Side-chain swaps in a minibinder against a Pirellulaceae glyoxalase family protein

The target is a glyoxalase/bleomycin resistance/extradiol dioxygenase family protein from Pirellulaceae.

Target sequence: MTDVSLRLLVIKTHDVPKVVAFYQLLGLNFAAEQHGKGPLHYSAPLGNGIFEIYPLSSEQRSDCTTRLGFAVADPDATVASTDDYGGRVIKPGRDTPWGYMALVSDPDGRTVEIYRA

Starting minibinder sequence: NKEEEAQILLVEFLAQALALQKQGAPEEAVEALIKEKAGEVKKIGSEKLLKEFLAVAKEKFEKYKAKRAQ

The two are predicted to dock like this:
């Protein structure tokens, strides 16, 4: 048993509203935040931690190699709307050795695994 | 600033449109939501930002109508 837990995850994007809408499809509830002179960003509770979406500066590159996994109530319903929210279905929901899971890409090309909660 | 105000309203629109979709709301409810949010964006005073909002909202509305026609 470890004392370490994921407290904060931040991803950055050139199209904040599109990426926020995609992760809201998964069930995350974002609120707008701004700290001092920092950029407007969006923050959502995720388990006991926080998932945030920030704008990329023109000099920064996307972390499209990051792979994320989420557990949601209804993976098939979520996947059915993926194309409408800037994502792409890679594999539809199916049983795997790790449980029922679908595979999609987010609007920036990150691979996202969607498991049944 | 005006760009940030418009972005907040667009994100709110997309969240509320998703909630309506999950509820199976009629397309008239989405149309009403667009009118309400466009009014708020118009108060920002930037024609460019209003046009940008309306382009996204129109695309979302057309996709919503296409899904309900199935």
């Amino acid at each position: 048993m470890t004392d370490v837990s994921l407290r904060l995850l931040v991803i950055k994007t050139h199209d904040v509203p599109k990426v926020v809408a995609f992760y809201q499809l998964l069930g995350l509830n974002f609120a707008a935040e701004q700290h001092g002179k920092g950029p407007l960003h969006y923050s959502a509770p995720l388990g006991n931690g926080i998932f945030e979406i920030y704008p990329l500066s023109s000099e920064q590159r996307s972390d499209c190699t990051t792979r994320l996994g989420f557990a949601v109530a209804d993976p098939d319903a979520t996947v059915a709307s993926t194309d409408d929210y800037g994502g792409r279905v890679i594999k539809p929901g199916r049983d795997t050795p790790w449980g029922y899971m679908a595979l999609v890409s987010d609007p920036d090309g990150r691979t996202v695994e969607i498991y049944r909660a | 600033n005006k760009e940030e105000e418009a972005q907040i309203l667009l994100v709110e629109f997309l969240a509320q449109a998703l909630a309506l979709q999950k509820q199976g709301a009629p397309e008239e409810a989405v149309e009403a939501l667009i009118k309400e949010k466009a009014g708020e964006v118009k108060k920002i005073g930037s024609e460019k930002l209003l046009k940008e909002f309306l382009a996204v909202a129109k695309e979302k509305f057309e996709k919503y109508k296409a899904k309900r026609a199935q």

All structures and effects on binding described here are computed, not measured.

The first variant, L10T + V11K, gives a large predicted loss against the starting design. In the binder's first helix, L10 rests on target P17, and V11 on target P17 and Y42. The variant cannot be placed reliably on the target, perhaps because polar side chains suit this nonpolar patch poorly.

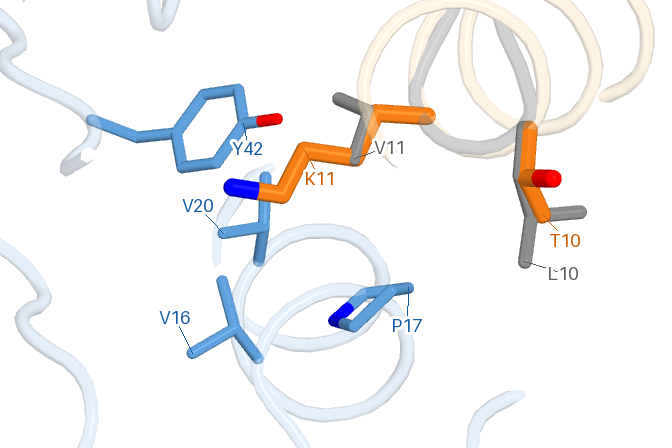
L10T + V11K overlaid on the earlier design's pose near target V16, P17, V20 and Y42, with old side chains gray, new ones orange and target residues blue. Only one of the repeated predictions is pictured each time, with dashes for its possible hydrogen bonds; the discussion ignores those that don't recur across predictions.

E4N + K67R is predicted to improve binding and becomes the best design so far. Near the binder's N-terminus, N4 stays against target L40 but lacks the hydrogen bond E4 made to target Q34. In the third helix, R67 keeps the salt bridge to target D84 and adds a hydrogen bond to the target's A80 backbone. Arginine's longer reach may help, although either swap could be responsible.

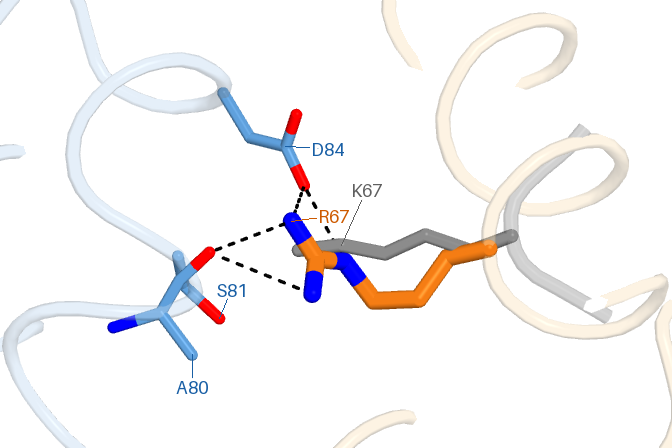
K67R beside target A80, S81 and D84.

Q21I + R67G ranks worse than the best design so far and is dropped. Isoleucine cannot form the hydrogen bond from binder Q21 to target S81, and only grazes target Y85. Glycine gives up R67's links to target A80 and D84, and may also loosen the helix.

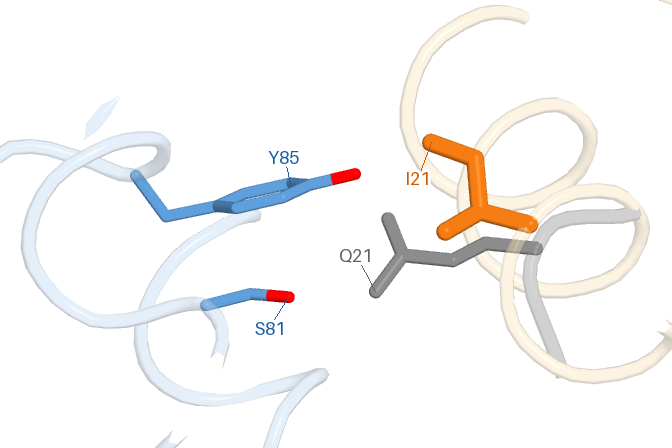
Q21I beside target S81 and Y85.

A predicted loss follows from L14E + K63M. Binder L14 covers target P17 and A21, whereas glutamate retains only A21 and brings charge to a nonpolar surface. In the third helix, M63 still touches target D84 but lacks lysine's hydrogen bond to the target's D83 backbone. Binder K60 also parts from target Y85.

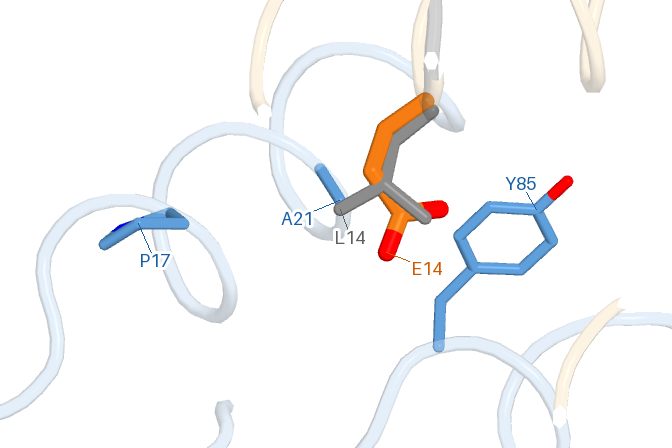
L14E with target P17, A21 and Y85.

L10D + L18F is predicted to weaken binding greatly. Binder D10 still meets target P17, but with a charged group. Binder L18 lies among target Q24, L25 and Y85, and the bulkier phenylalanine loses Q24. New hydrogen bonds to target D84 and Y85 appear, while binder K60 and K63 lose their packing against those residues, suggesting a shifted and poorer fit.

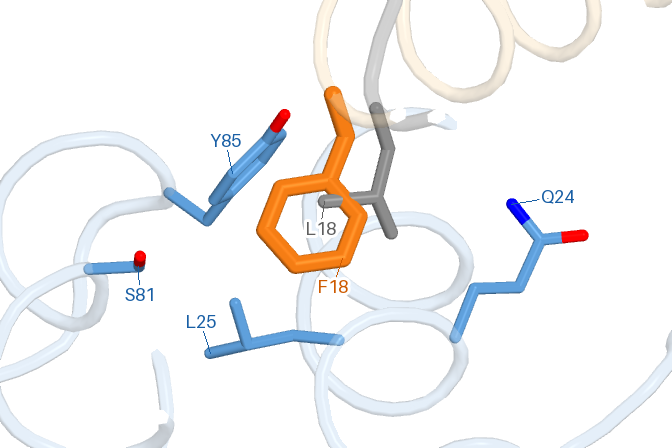
L18F among target Q24, L25, S81 and Y85.

L10M + V11I is predicted to impair binding. Binder I11 keeps target P17 and Y42 and also reaches V20, while M10 has only a glancing contact with P17. Both swaps preserve nonpolar character, so shape probably matters here too.

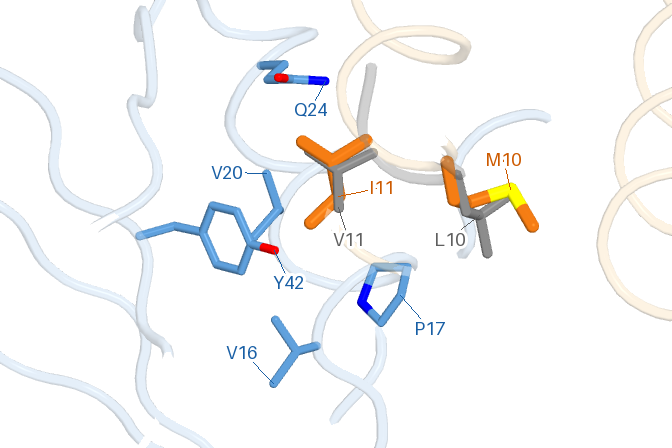
L10M + V11I near target V16, P17, V20, Q24 and Y42.

With V11Y + L14M, the predicted loss is large, and the model finds no dependable binding position. Binder V11 and L14 both sit against target P17. A tyrosine ring may be too big for the space valine fills, though the methionine could contribute.

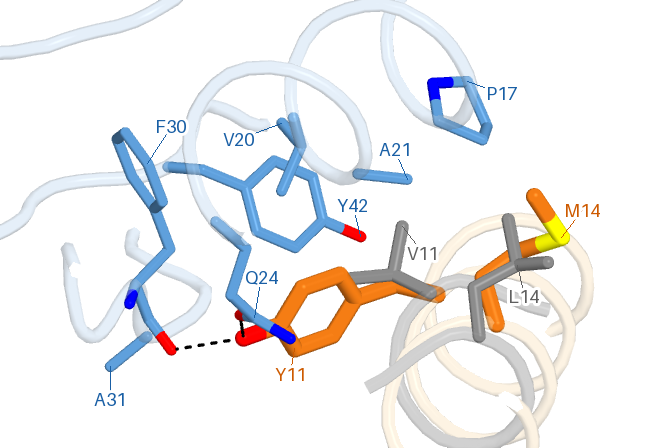
V11Y + L14M near target P17, V20, A21, Q24 and Y42.

K22H + K60S ranks far worse. Binder K22 only brushes target L25, but K60 lies against target Y85 and hydrogen-bonds to it. Neither replacement keeps a consistent contact with the target. Serine is probably too short to span the gap from the third helix.

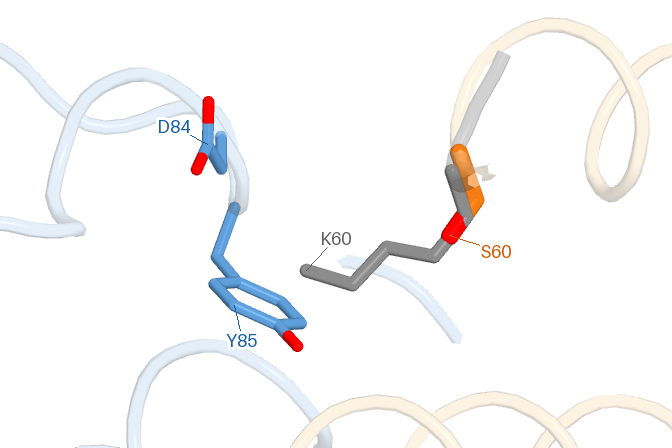
K60S with target D84 and Y85.

Q7E + A17V brings a predicted gain and is carried forward. In the first helix, E7 lies against target V16, P17, L40 and Y42 and hydrogen-bonds to Y42, just as glutamine did. V17 makes a faint contact with target Y85, where alanine had no lasting one. A carboxylate may accept the tyrosine's hydrogen bond more strongly, but such similar contacts do not settle the cause.

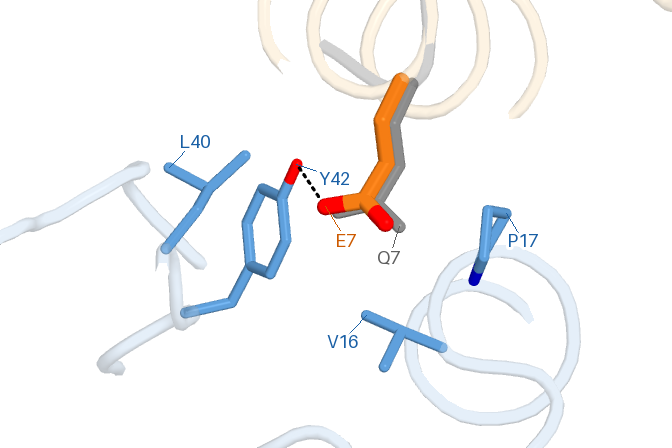
Q7E among target V16, P17, L40 and Y42.

K60Q + R67M is predicted to be advantageous and becomes the best design so far. Binder Q60 keeps lysine's hydrogen bond to the target's D84 backbone but leaves Y85. M67 only skims target D84, giving up the salt bridge and the bond to target A80. Meanwhile, binder Q21 settles against target Y85, and binder K63 against target D84. That closer packing may compensate, and the salt bridge appears dispensable in this setting.

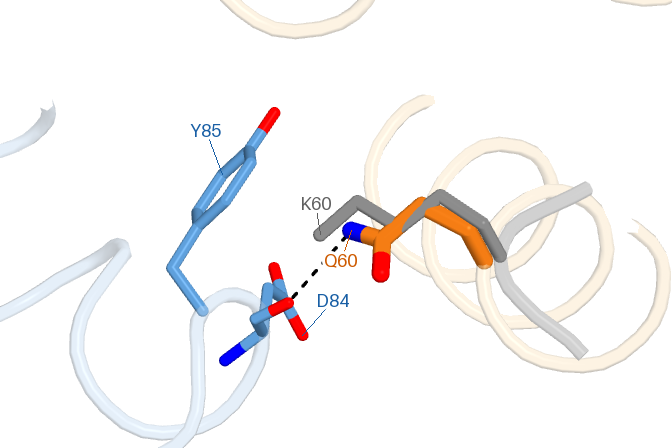
K60Q beside target D84 and Y85.

E7R + L14M is predicted to weaken binding. Of glutamate's target partners, R7 retains only P17, and the hydrogen bond to Y42 disappears. Binder M14 trades target P17 for Y85, and binder I8 loses target A32. The first helix seems less well seated against the target's strands.

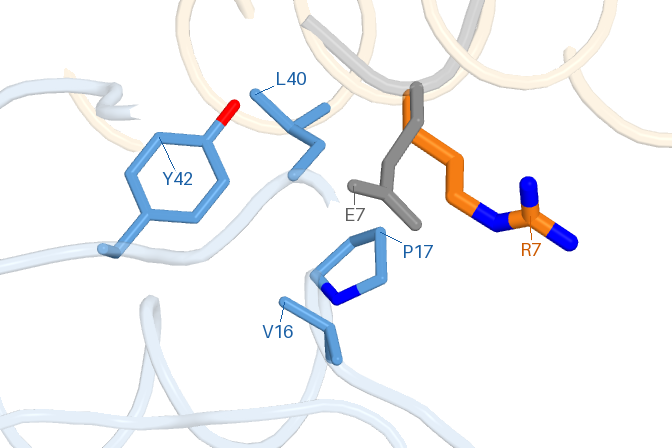
E7R with target V16, P17, L40 and Y42.

L10Y + Q60R also ranks worse. Binder Y10 touches target P17 as leucine did, and R60 keeps the bond to the target's D84 backbone while adding contact with Y85. However, binder E7 loses target V16 and binder K63 loses target D84, so the larger side chains may disturb the fit elsewhere.

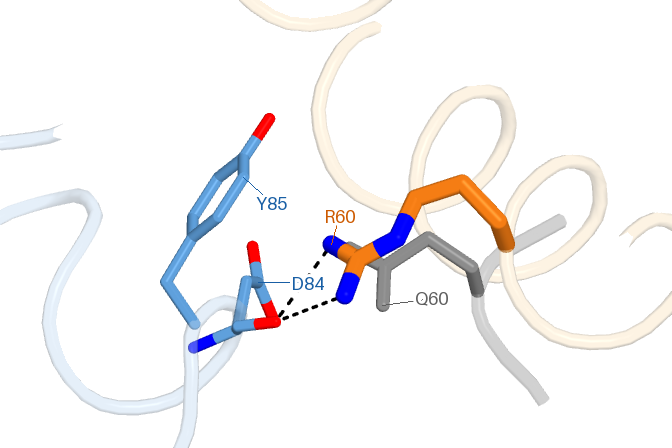
Q60R beside target D84 and Y85.

E7W + A15N is predicted to be highly damaging, leaving the binder without a trustworthy placement. Tryptophan puts a bulky ring where E7 fits among target V16, P17, L40 and Y42. Asparagine replaces a helix-friendly alanine that lightly touches target Q24. Either change could upset the fit.

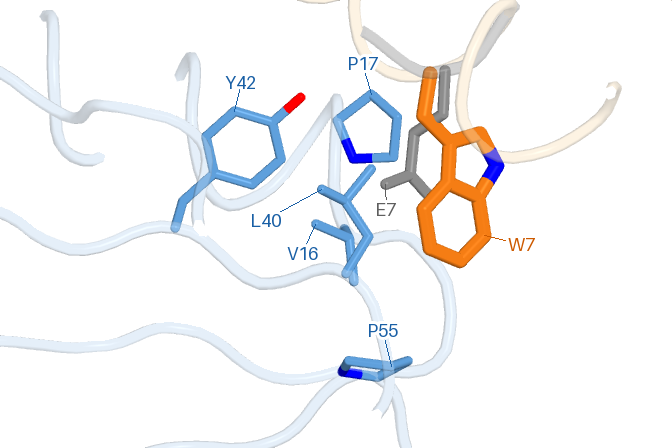
E7W near target V16, P17, L40, Y42 and P55.

A large predicted loss comes with A15G + Q21N. Binder Q21 hydrogen-bonds to target S81 and Y85, whereas the shorter asparagine hardly reaches them. Binder Q60 also loses its bond to the target's D84 backbone. G15 grazes target Q24 as alanine did, but may destabilize the first helix.

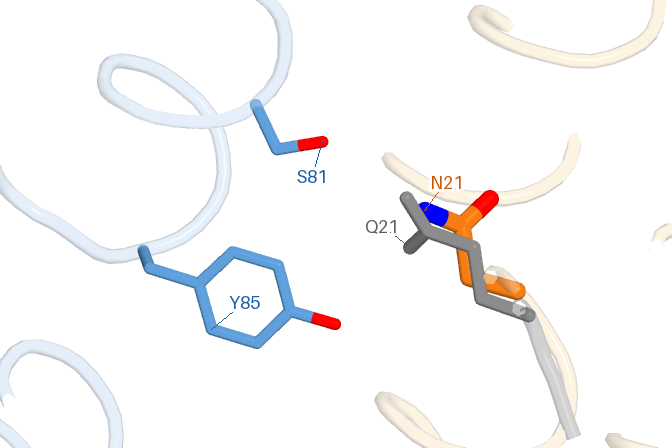
Q21N beside target S81 and Y85.

E7Q + V17A, which restores both starting residues, ranks far worse. Binder Q7 still hydrogen-bonds to target Y42 but packs less against it, and binder Q21 no longer leans on target Y85. A17, like valine, just brushes that tyrosine. These modest changes hardly explain the size of the predicted loss, which supports keeping E7 and V17 without separating their roles.

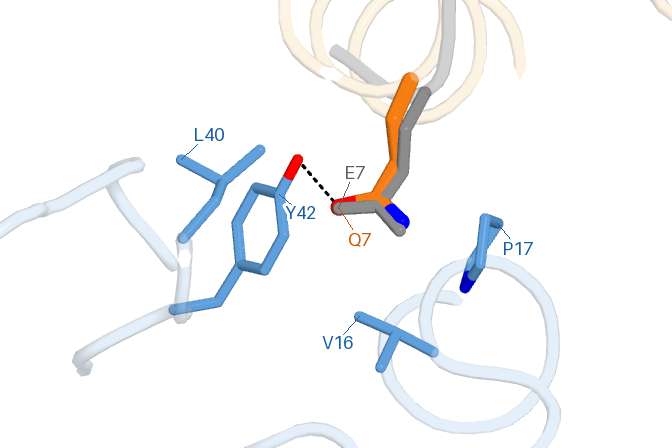
E7Q among target V16, P17, L40 and Y42.

E7H + L14S is predicted to impair binding severely. Binder H7 holds on to target P17 but loses V16, L40 and Y42, including the hydrogen bond. The small, polar S14 touches only target A21. A new contact between binder V11 and target V20 apparently cannot make up for this.

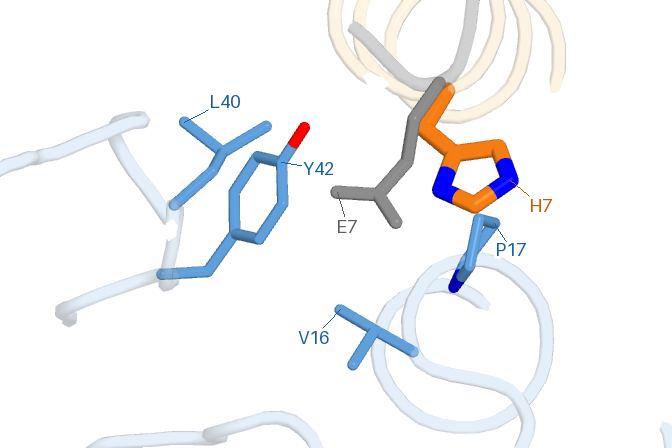
E7H with target V16, P17, L40 and Y42.

For E7K + Q21N, the predicted loss is again large, and no reliable arrangement of the complex emerges. Lysine reverses the charge beside target Y42, and asparagine shortens the side chain that reaches target S81 and Y85. Polar anchors at both ends of the first helix's binding face are probably compromised together.

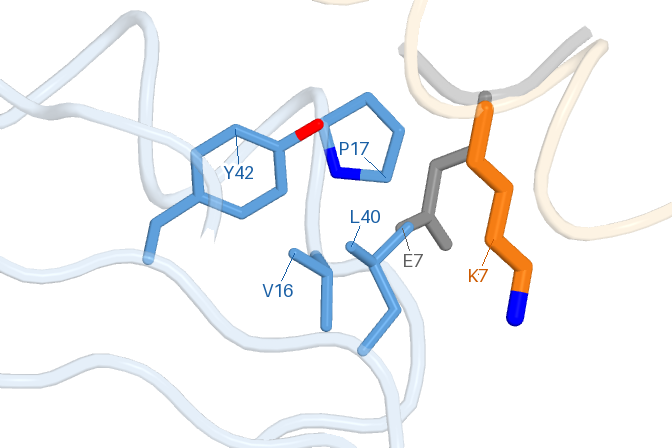
E7K near target V16, P17, L40 and Y42.

L10E + L14A ranks worse. Binder E10 remains against target P17, but A14 loses that proline and makes only weak contact with target A21, Q24 and Y85. Alanine likely leaves the surface that leucine covered underfilled.

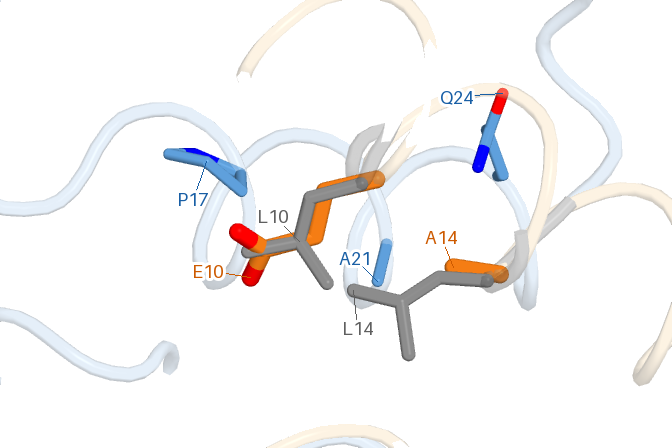
L10E + L14A near target P17, A21 and Q24.

The overall best design carries E4N + Q7E + A17V + K60Q + K67M, with position 67 having passed through arginine. It ranks far better than the starting design, and its interface is predicted with confidence.

Final sequence: NKENEAEILLVEFLAQVLALQKQGAPEEAVEALIKEKAGEVKKIGSEKLLKEFLAVAKEQFEKYKAMRAQ

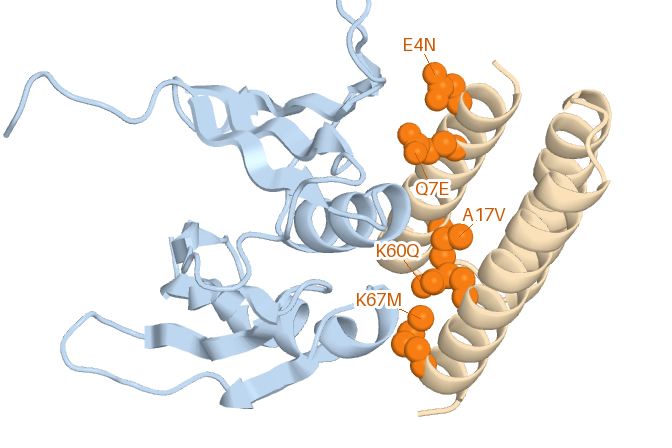
The final complex, with the target pale blue, the binder pale orange and side chains that differ from the start as orange spheres.

Because the swaps came in pairs, preferences at single positions remain inferences. For this target, the predictions favor a first helix with a closely fitted nonpolar face: binder L10, V11 and L14 around target P17, and binder L18 against target Q24, L25 and Y85. Binder I8, never varied, covers target A32 and L40, with N4 also touching L40.

On either side of that face, the predictions favor polar side chains of the right length: glutamate at binder position 7 to bond with target Y42, accompanied by valine at 17, and glutamine at 21 to reach target S81 and Y85. From the third helix, they favor glutamine at 60 for the target's D84 backbone and lysine at 63 alongside D84, while position 67 can do without a salt bridge.

The predictions argue against charged or aromatic residues at binder positions 10 and 11, positive or ring-bearing residues at 7, phenylalanine at 18, and shorter side chains at 14, 21 and 60. Even variants with conservative nonpolar swaps at 10, 11 and 14 rank worse, so the predictions favor preserving the shape of this face as well as its chemistry.